Side-chain changes in a minibinder for ubiquitin-related modifier 1

The target was ubiquitin-related modifier 1 from Vittaforma corneae.

Target sequence: MKITFSGADDAFLNSNQIEIEPETVDRECLGTVDRVISYIYRTEPRAHRSFFRPDATLAHGTICLIDEQDIEMKEDKEVGVGVDSHIVLVSTLHGG

Starting minibinder sequence: NPPLVLTPAQRAAAAEMRRFIREARRRIRELRGRPALRPLREWYERLVNRFEEVLEMFEQNPALAEILLAILRRYAAVINEVRDRIRREIARLQ

The two are predicted to dock like this:
Amino acid sequence: MKITFSGADDAFLNSNQIEIEPETVDRECLGTVDRVISYIYRTEPRAHRSFFRPDATLAHGTICLIDEQDIEMKEDKEVGVGVDSHIVLVSTLHGG
Amino acid sequence: NPPLVLTPAQRAAAAEMRRFIREARRRIRELRGRPALRPLREWYERLVNRFEEVLEMFEQNPALAEILLAILRRYAAVINEVRDRIRREIARLQ
């Protein structure tokens, strides 16, 4: 599973990208977007300022893409993901 | 240094998208008289509300304009697909 961070004007991650190994996806039960977002909140505290609210939810200025599609486009609110999914978080809170 | 304002083409795209939102919101108001379509209307309204939010982000963030414009174009396509589904359901119920 690949997570890309975009729109933050900092290099808090060397590659602005993390990979979650298939073993970790299984162990942490990362089968839904909500579970992945919670996992990122626990494991990437440097992402909190640009992408999250204090209650561990995505900030309103954060867009979450799964395979190039905003999760908010879905008719159902629960969105499934897997080991081959690419998740992109786009932050608009700090500009460029 | 990156540009701090939208280009004329990007501003024109935003204006077209605001017309698209106005037309969609008129359709949402008309659909409130159709309880059988409530789940489709609610989804359509969520899409339009989110589209408007992303459009505001686009207007306020010129450095992100390309990625946000791509997202907005995808939203417009999905909104039109749901509109067409609503039209088919209205025809079926008549």
């Amino acid at each position: 599973m690949k997570i890309t961070f975009s729109g933050a004007d900092d290099a808090f991650l060397n590659s602005n990208q993390i990979e979650i190994e298939p073993e970790t996806v299984d162990r942490e039960c990362l089968g839904t977007v909500d579970r992945v977002i919670s996992y990122i909140y626990r494991t990437e505290p440097r992402a909190h300022r640009s992408f999250f609210r204090p209650d561990a939810t995505l900030a309103h200025g954060t867009i979450c893409l799964i395979d190039e599609q905003d999760i908010e486009m879905k008719e159902d609110k629960e969105v499934g993901v897997g080991v081959d999914s690419h998740i992109v978080l786009v932050s608009t809170l700090h500009g460029g | 240094n990156p540009p701090l304002v939208l280009t004329p083409a990007q501003r024109a795209a935003a204006a077209e998208m605001r017309r698209f939102i106005r037309e969609a919101r008129r359709r949402i108001r008309e659909l409130r008289g159709r309880p059988a379509l409530r789940p489709l209307r609610e989804w359509y309204e969520r899409l339009v509300n989110r589209f408007e939010e992303v459009l505001e982000m686009f207007e306020q963030n010129p450095a992100l304009a390309e990625i946000l414009l791509a997202i907005l174009r995808r939203y417009a396509a999905v909104i039109n697909e749901v509109r067409d589904r609503i039209r088919r359901e209205i025809a079926r119920l008549q």

All structures and outcomes described here were predicted by computation, not measured, and real binding may differ.

The first mutant carried arginine in place of Leu47, on the binder's second helix, and its predicted affinity stood below that of the starting design. Leucine had rested against target Met73. Arginine kept that contact and hydrogen-bonded to the Met73 backbone, but binder Trp43 and Arg46 lost their own bonds to the target backbone. These losses apparently outweighed the gains, which included a salt bridge from binder Arg74 to target Glu68. The starting sequence remained the working design.

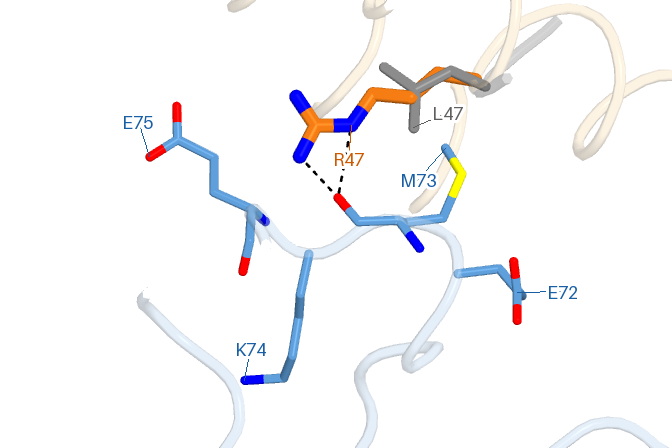
Arginine (orange) in place of Leu47 (gray), with target Glu72, Met73, Lys74 and Glu75 (blue). These views use one predicted model apiece and draw its polar contacts as dashes; the text goes by what most predictions agree on, which may be fewer bonds.

With aspartate in place of Ala63, in a loop, the binder was expected to bind equally well. Alanine had only grazed target Gly96, whereas aspartate formed a hydrogen bond to target His94. Such a bond may do little more than replace one to water, and the change was not kept.

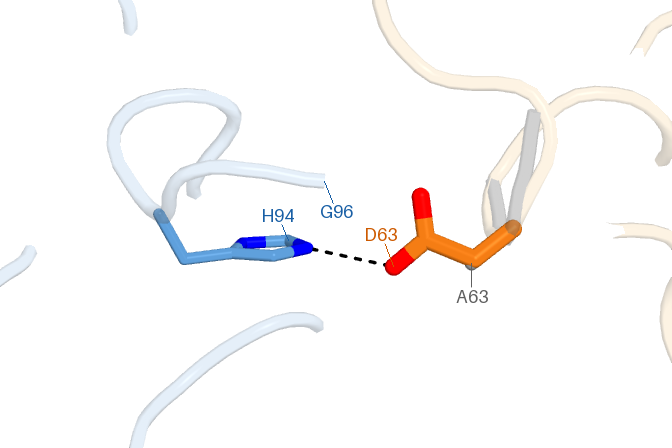
Aspartate in place of Ala63, with target His94 and Gly96.

Tyrosine in place of Trp43, on the second helix, gave a binder predicted to be tighter than the working design. Like tryptophan, tyrosine bonded to the backbone of target Met73 and lay against Lys74 and Glu75. The new hydrogen bonds arose elsewhere, from binder Arg46 to the backbone of target Glu72 and Lys74, and from binder Asn61 to target His94. The smaller ring may have let the partners settle together more closely. This mutant became the working design.

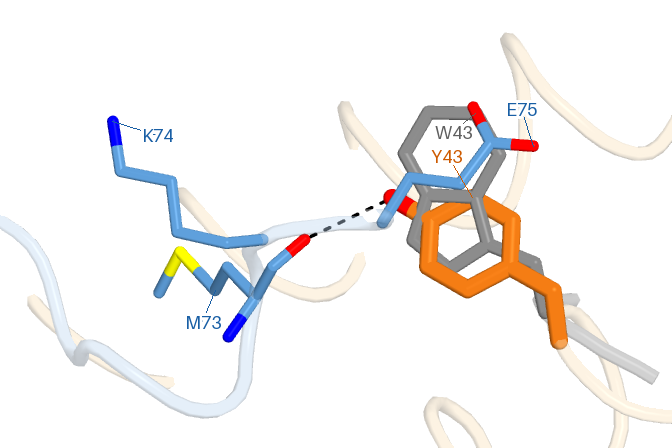
Tyrosine in place of Trp43, with target Met73, Lys74 and Glu75.

With phenylalanine in place of Arg74, on the third helix, computed affinity fell far below that of the working design. Arginine had formed a salt bridge with target Glu68 and touched Met73; the ring lay against target Gln69 instead, and binder Asn61 lost its bond to target His94. Leaving the acidic Glu68 without a polar partner was a plausible cause. Arginine stayed.

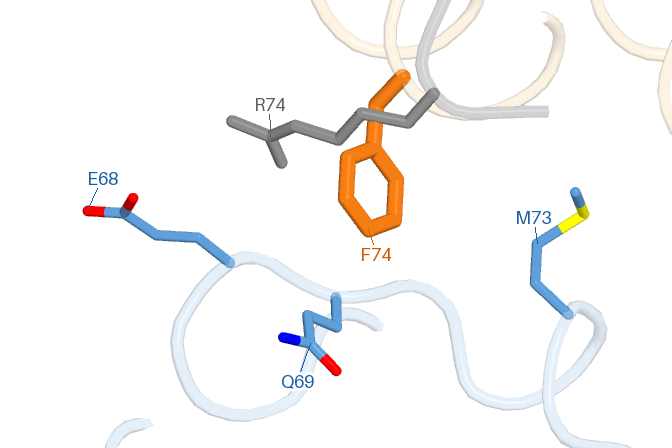
Phenylalanine in place of Arg74, with target Glu68, Gln69 and Met73.

Given asparagine in place of Tyr75, also on the third helix, the binder was expected to bind better. Asparagine preserved the hydrogen bond to target Asp70 and the contact with Met73. Binder Arg50 and Val78 now reached that methionine, although Arg74 left it, and binder Tyr43 gained a bond to the backbone of target Glu75. A compact polar group probably did the same job while leaving its neighbors more room. The change joined Tyr43 in the working design.

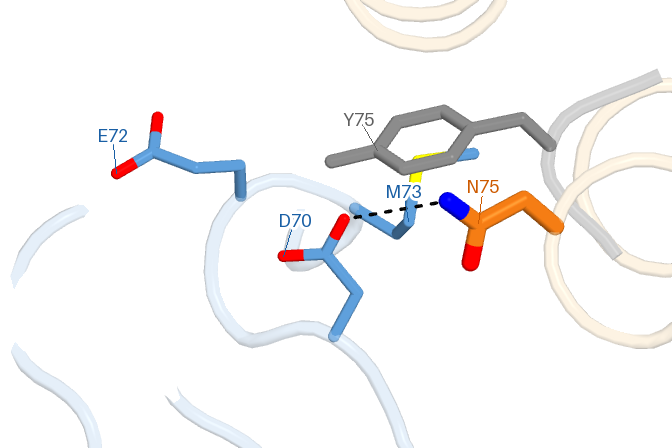
Asparagine in place of Tyr75, with target Asp70, Glu72 and Met73.

Lysine in place of Gln60, at the end of the second helix, gave a binder predicted to be on par with the working design. Glutamine had merely brushed target His94, and lysine found no lasting partner, so the change was set aside.

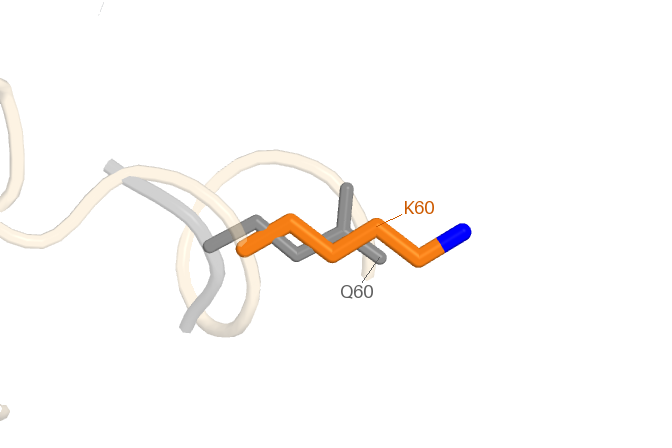
Lysine in place of Gln60, with no target residue near enough to show.

With tryptophan in place of Leu47, modelled affinity stood far below that of the working design. The indole spread beyond target Met73 to Lys74 and Glu75. Meanwhile binder Tyr43 lost its hold on target Met73 and Lys74, and binder Arg46 its bond to the backbone of target Glu72. As with arginine, a larger side chain here seemed to crowd out its neighbors, and leucine was retained.

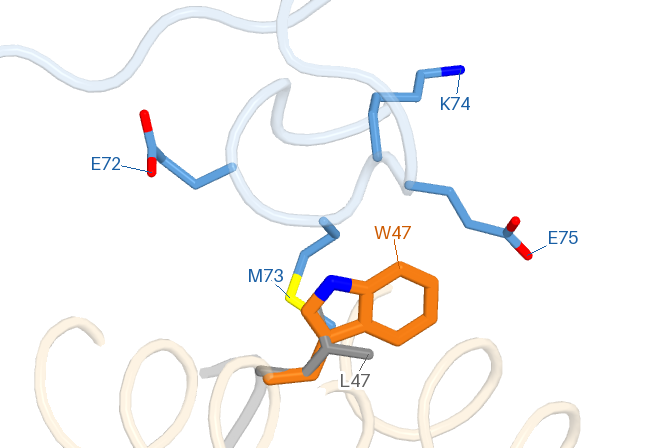
Tryptophan in place of Leu47, with target Glu72, Met73, Lys74 and Glu75.

With lysine in place of Ile67, on the third helix, the binder was expected to bind about as well. Lysine maintained the contact with target Val90, presumably through its hydrocarbon stem, and added a hydrogen bond to target Ser6 without evident benefit. It was not adopted.

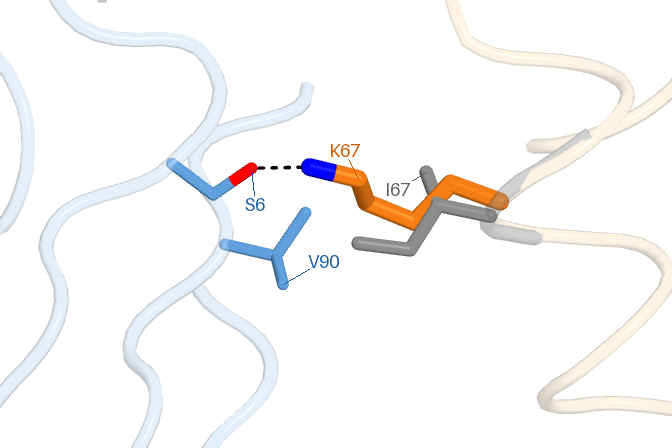
Lysine in place of Ile67, with target Ser6 and Val90.

The mutant with phenylalanine in place of Tyr43 was predicted to match the working design. The ring still lay against target Lys74 and Glu75 but, lacking a hydroxyl, no longer bonded to the target backbone. This suggested that tyrosine's advantage over tryptophan owed more to ring size than to hydrogen bonding. Tyrosine was kept.

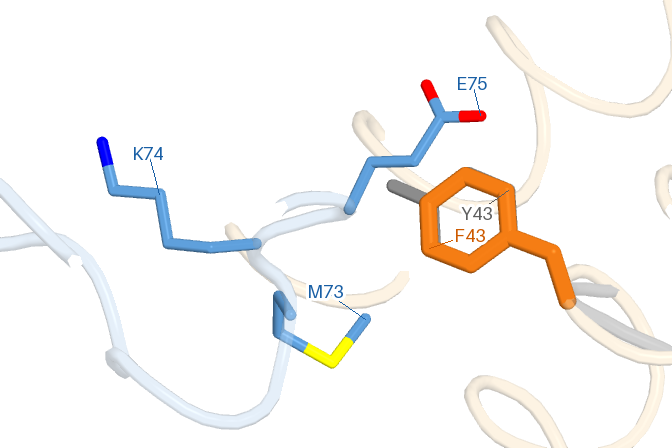
Phenylalanine in place of Tyr43, with target Met73, Lys74 and Glu75.

Asparagine in place of Arg74 left predicted affinity level with that of the working design. The salt bridge with target Glu68 gave way to a hydrogen bond to that residue's backbone. Set beside the phenylalanine mutant at this position, the result implied that a polar link to Glu68 mattered more than charge. Arginine remained.

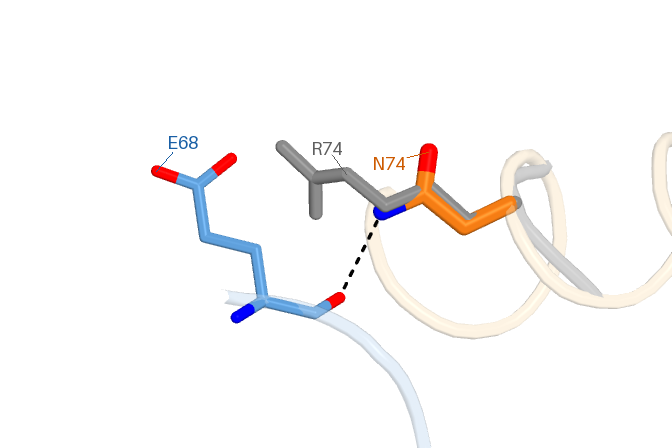
Asparagine in place of Arg74, with target Glu68.

Given valine in place of Asn61, in the loop after the second helix, the binder was expected to bind equally well. Asparagine had only skimmed target Thr92 and His94, and valine skimmed Thr92 alone. Little seemed to depend on this position, and the change was dropped.

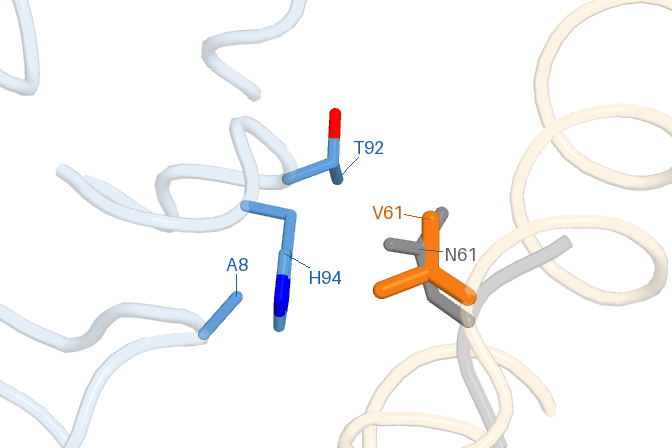
Valine in place of Asn61, with target Ala8, Thr92 and His94.

Valine in place of Leu47 gave a binder computed to be about as tight as the working design. It touched target Met73 as leucine had, consistent with a site suited to modest aliphatic groups. Leucine stayed.

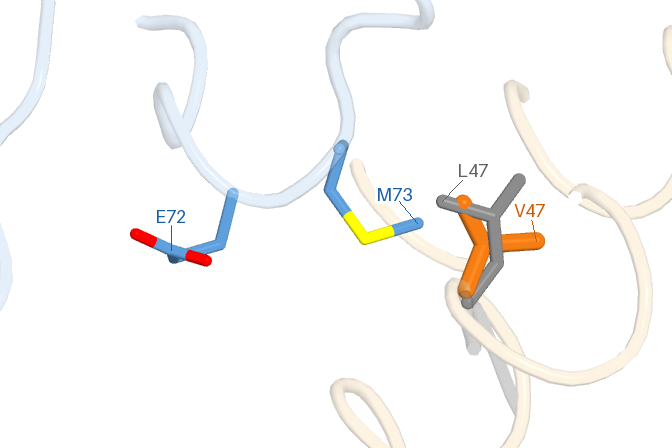
Valine in place of Leu47, with target Glu72 and Met73.

With methionine in place of Arg50, on the second helix, predicted affinity dropped far below that of the working design. Arginine had formed a salt bridge with target Asp70 while lying along Glu72 and Met73. The mutant could not be placed reliably on the target, so its contacts were unknown, but loss of the charge pair was a likely cause. The change was rejected.

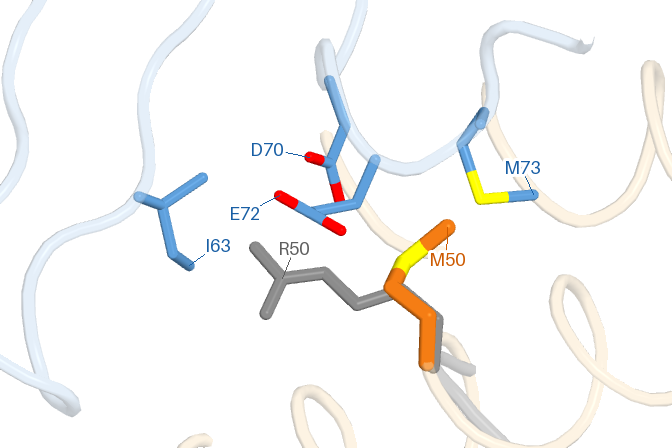
Methionine in place of Arg50, superimposed on the working design's pose, with target Ile63, Asp70, Glu72 and Met73.

With lysine in place of Ile71, on the third helix, the binder was expected to bind much worse. Isoleucine had covered target Ile63 and Leu65. No trustworthy arrangement of the mutant complex emerged, perhaps because burying a charge against these nonpolar residues was too costly. Isoleucine was retained.

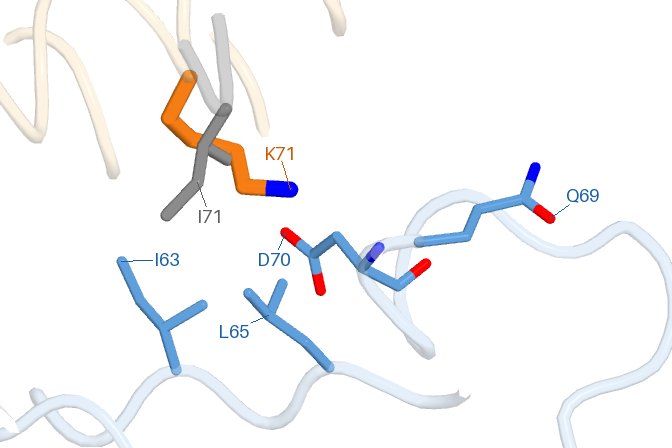
Lysine in place of Ile71, with target Ile63, Leu65, Gln69 and Asp70.

The mutant with valine in place of Leu64, in the loop, was predicted to be on par with the working design. Leucine had rested on target Gly7 and Thr92, while the shorter valine scarcely reached them or Ser91. The contacts did not explain why the looser fit cost so little. Leucine was kept.

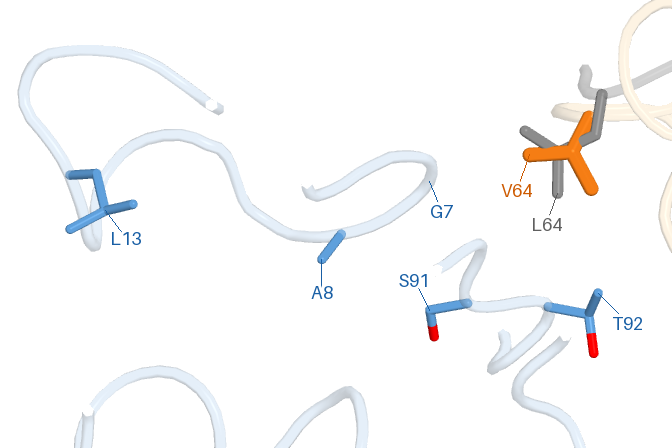
Valine in place of Leu64, with target Gly7, Ala8, Leu13, Ser91 and Thr92.

Leucine in place of Gln60 left computed affinity level with that of the working design. Like lysine before it, leucine gave up the faint contact with target His94 and made no stable one in return. It was not carried forward.

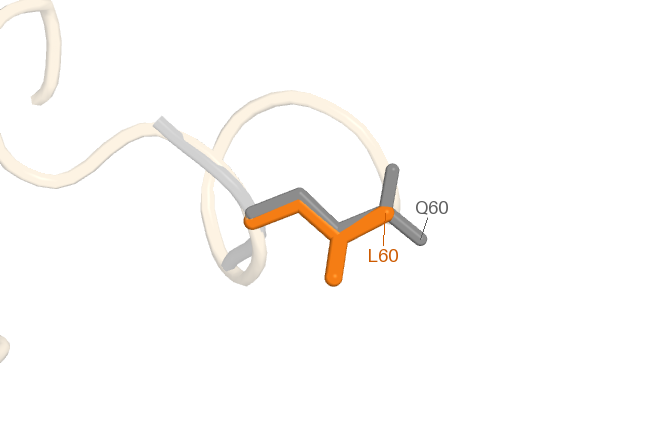
Leucine in place of Gln60, with no target residue near enough to show.

The best design overall carried tyrosine in place of Trp43 and asparagine in place of Tyr75. It was predicted to bind far better than the starting design, through a confidently modelled interface.

Final sequence: NPPLVLTPAQRAAAAEMRRFIREARRRIRELRGRPALRPLREYYERLVNRFEEVLEMFEQNPALAEILLAILRRNAAVINEVRDRIRREIARLQ

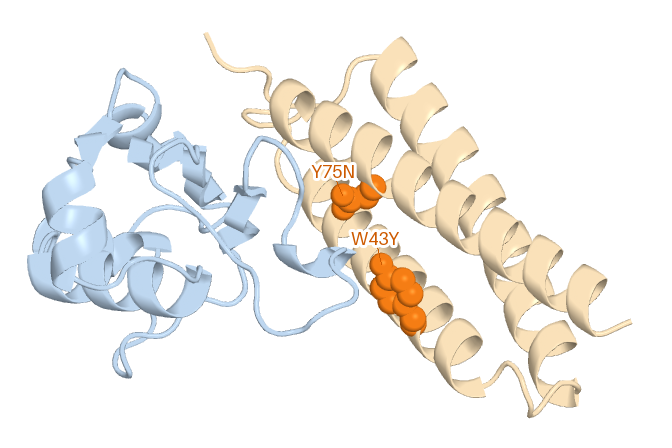
The final complex, with the target pale blue, the binder pale orange, and binder Tyr43 and Asn75 as orange spheres.

The predictions favored a binder that met the target's nonpolar strand residues with hydrophobic side chains, notably binder Ile71, accompanied by the untested Val54 and Met57. For target Asp70 they favored arginine at binder position 50 and a compact hydrogen-bonding residue at 75, and for target Glu68 a polar partner at 74. Along target Met73 to Glu75, they preferred a single aromatic ring at binder position 43 and a modest aliphatic group at 47. Binder positions 60, 61, 63, 64 and 67 tolerated the changes tried without gain. The features to avoid were bulk at 47, loss of the salt bridge at 50, charge at 71 and a nonpolar ring at 74.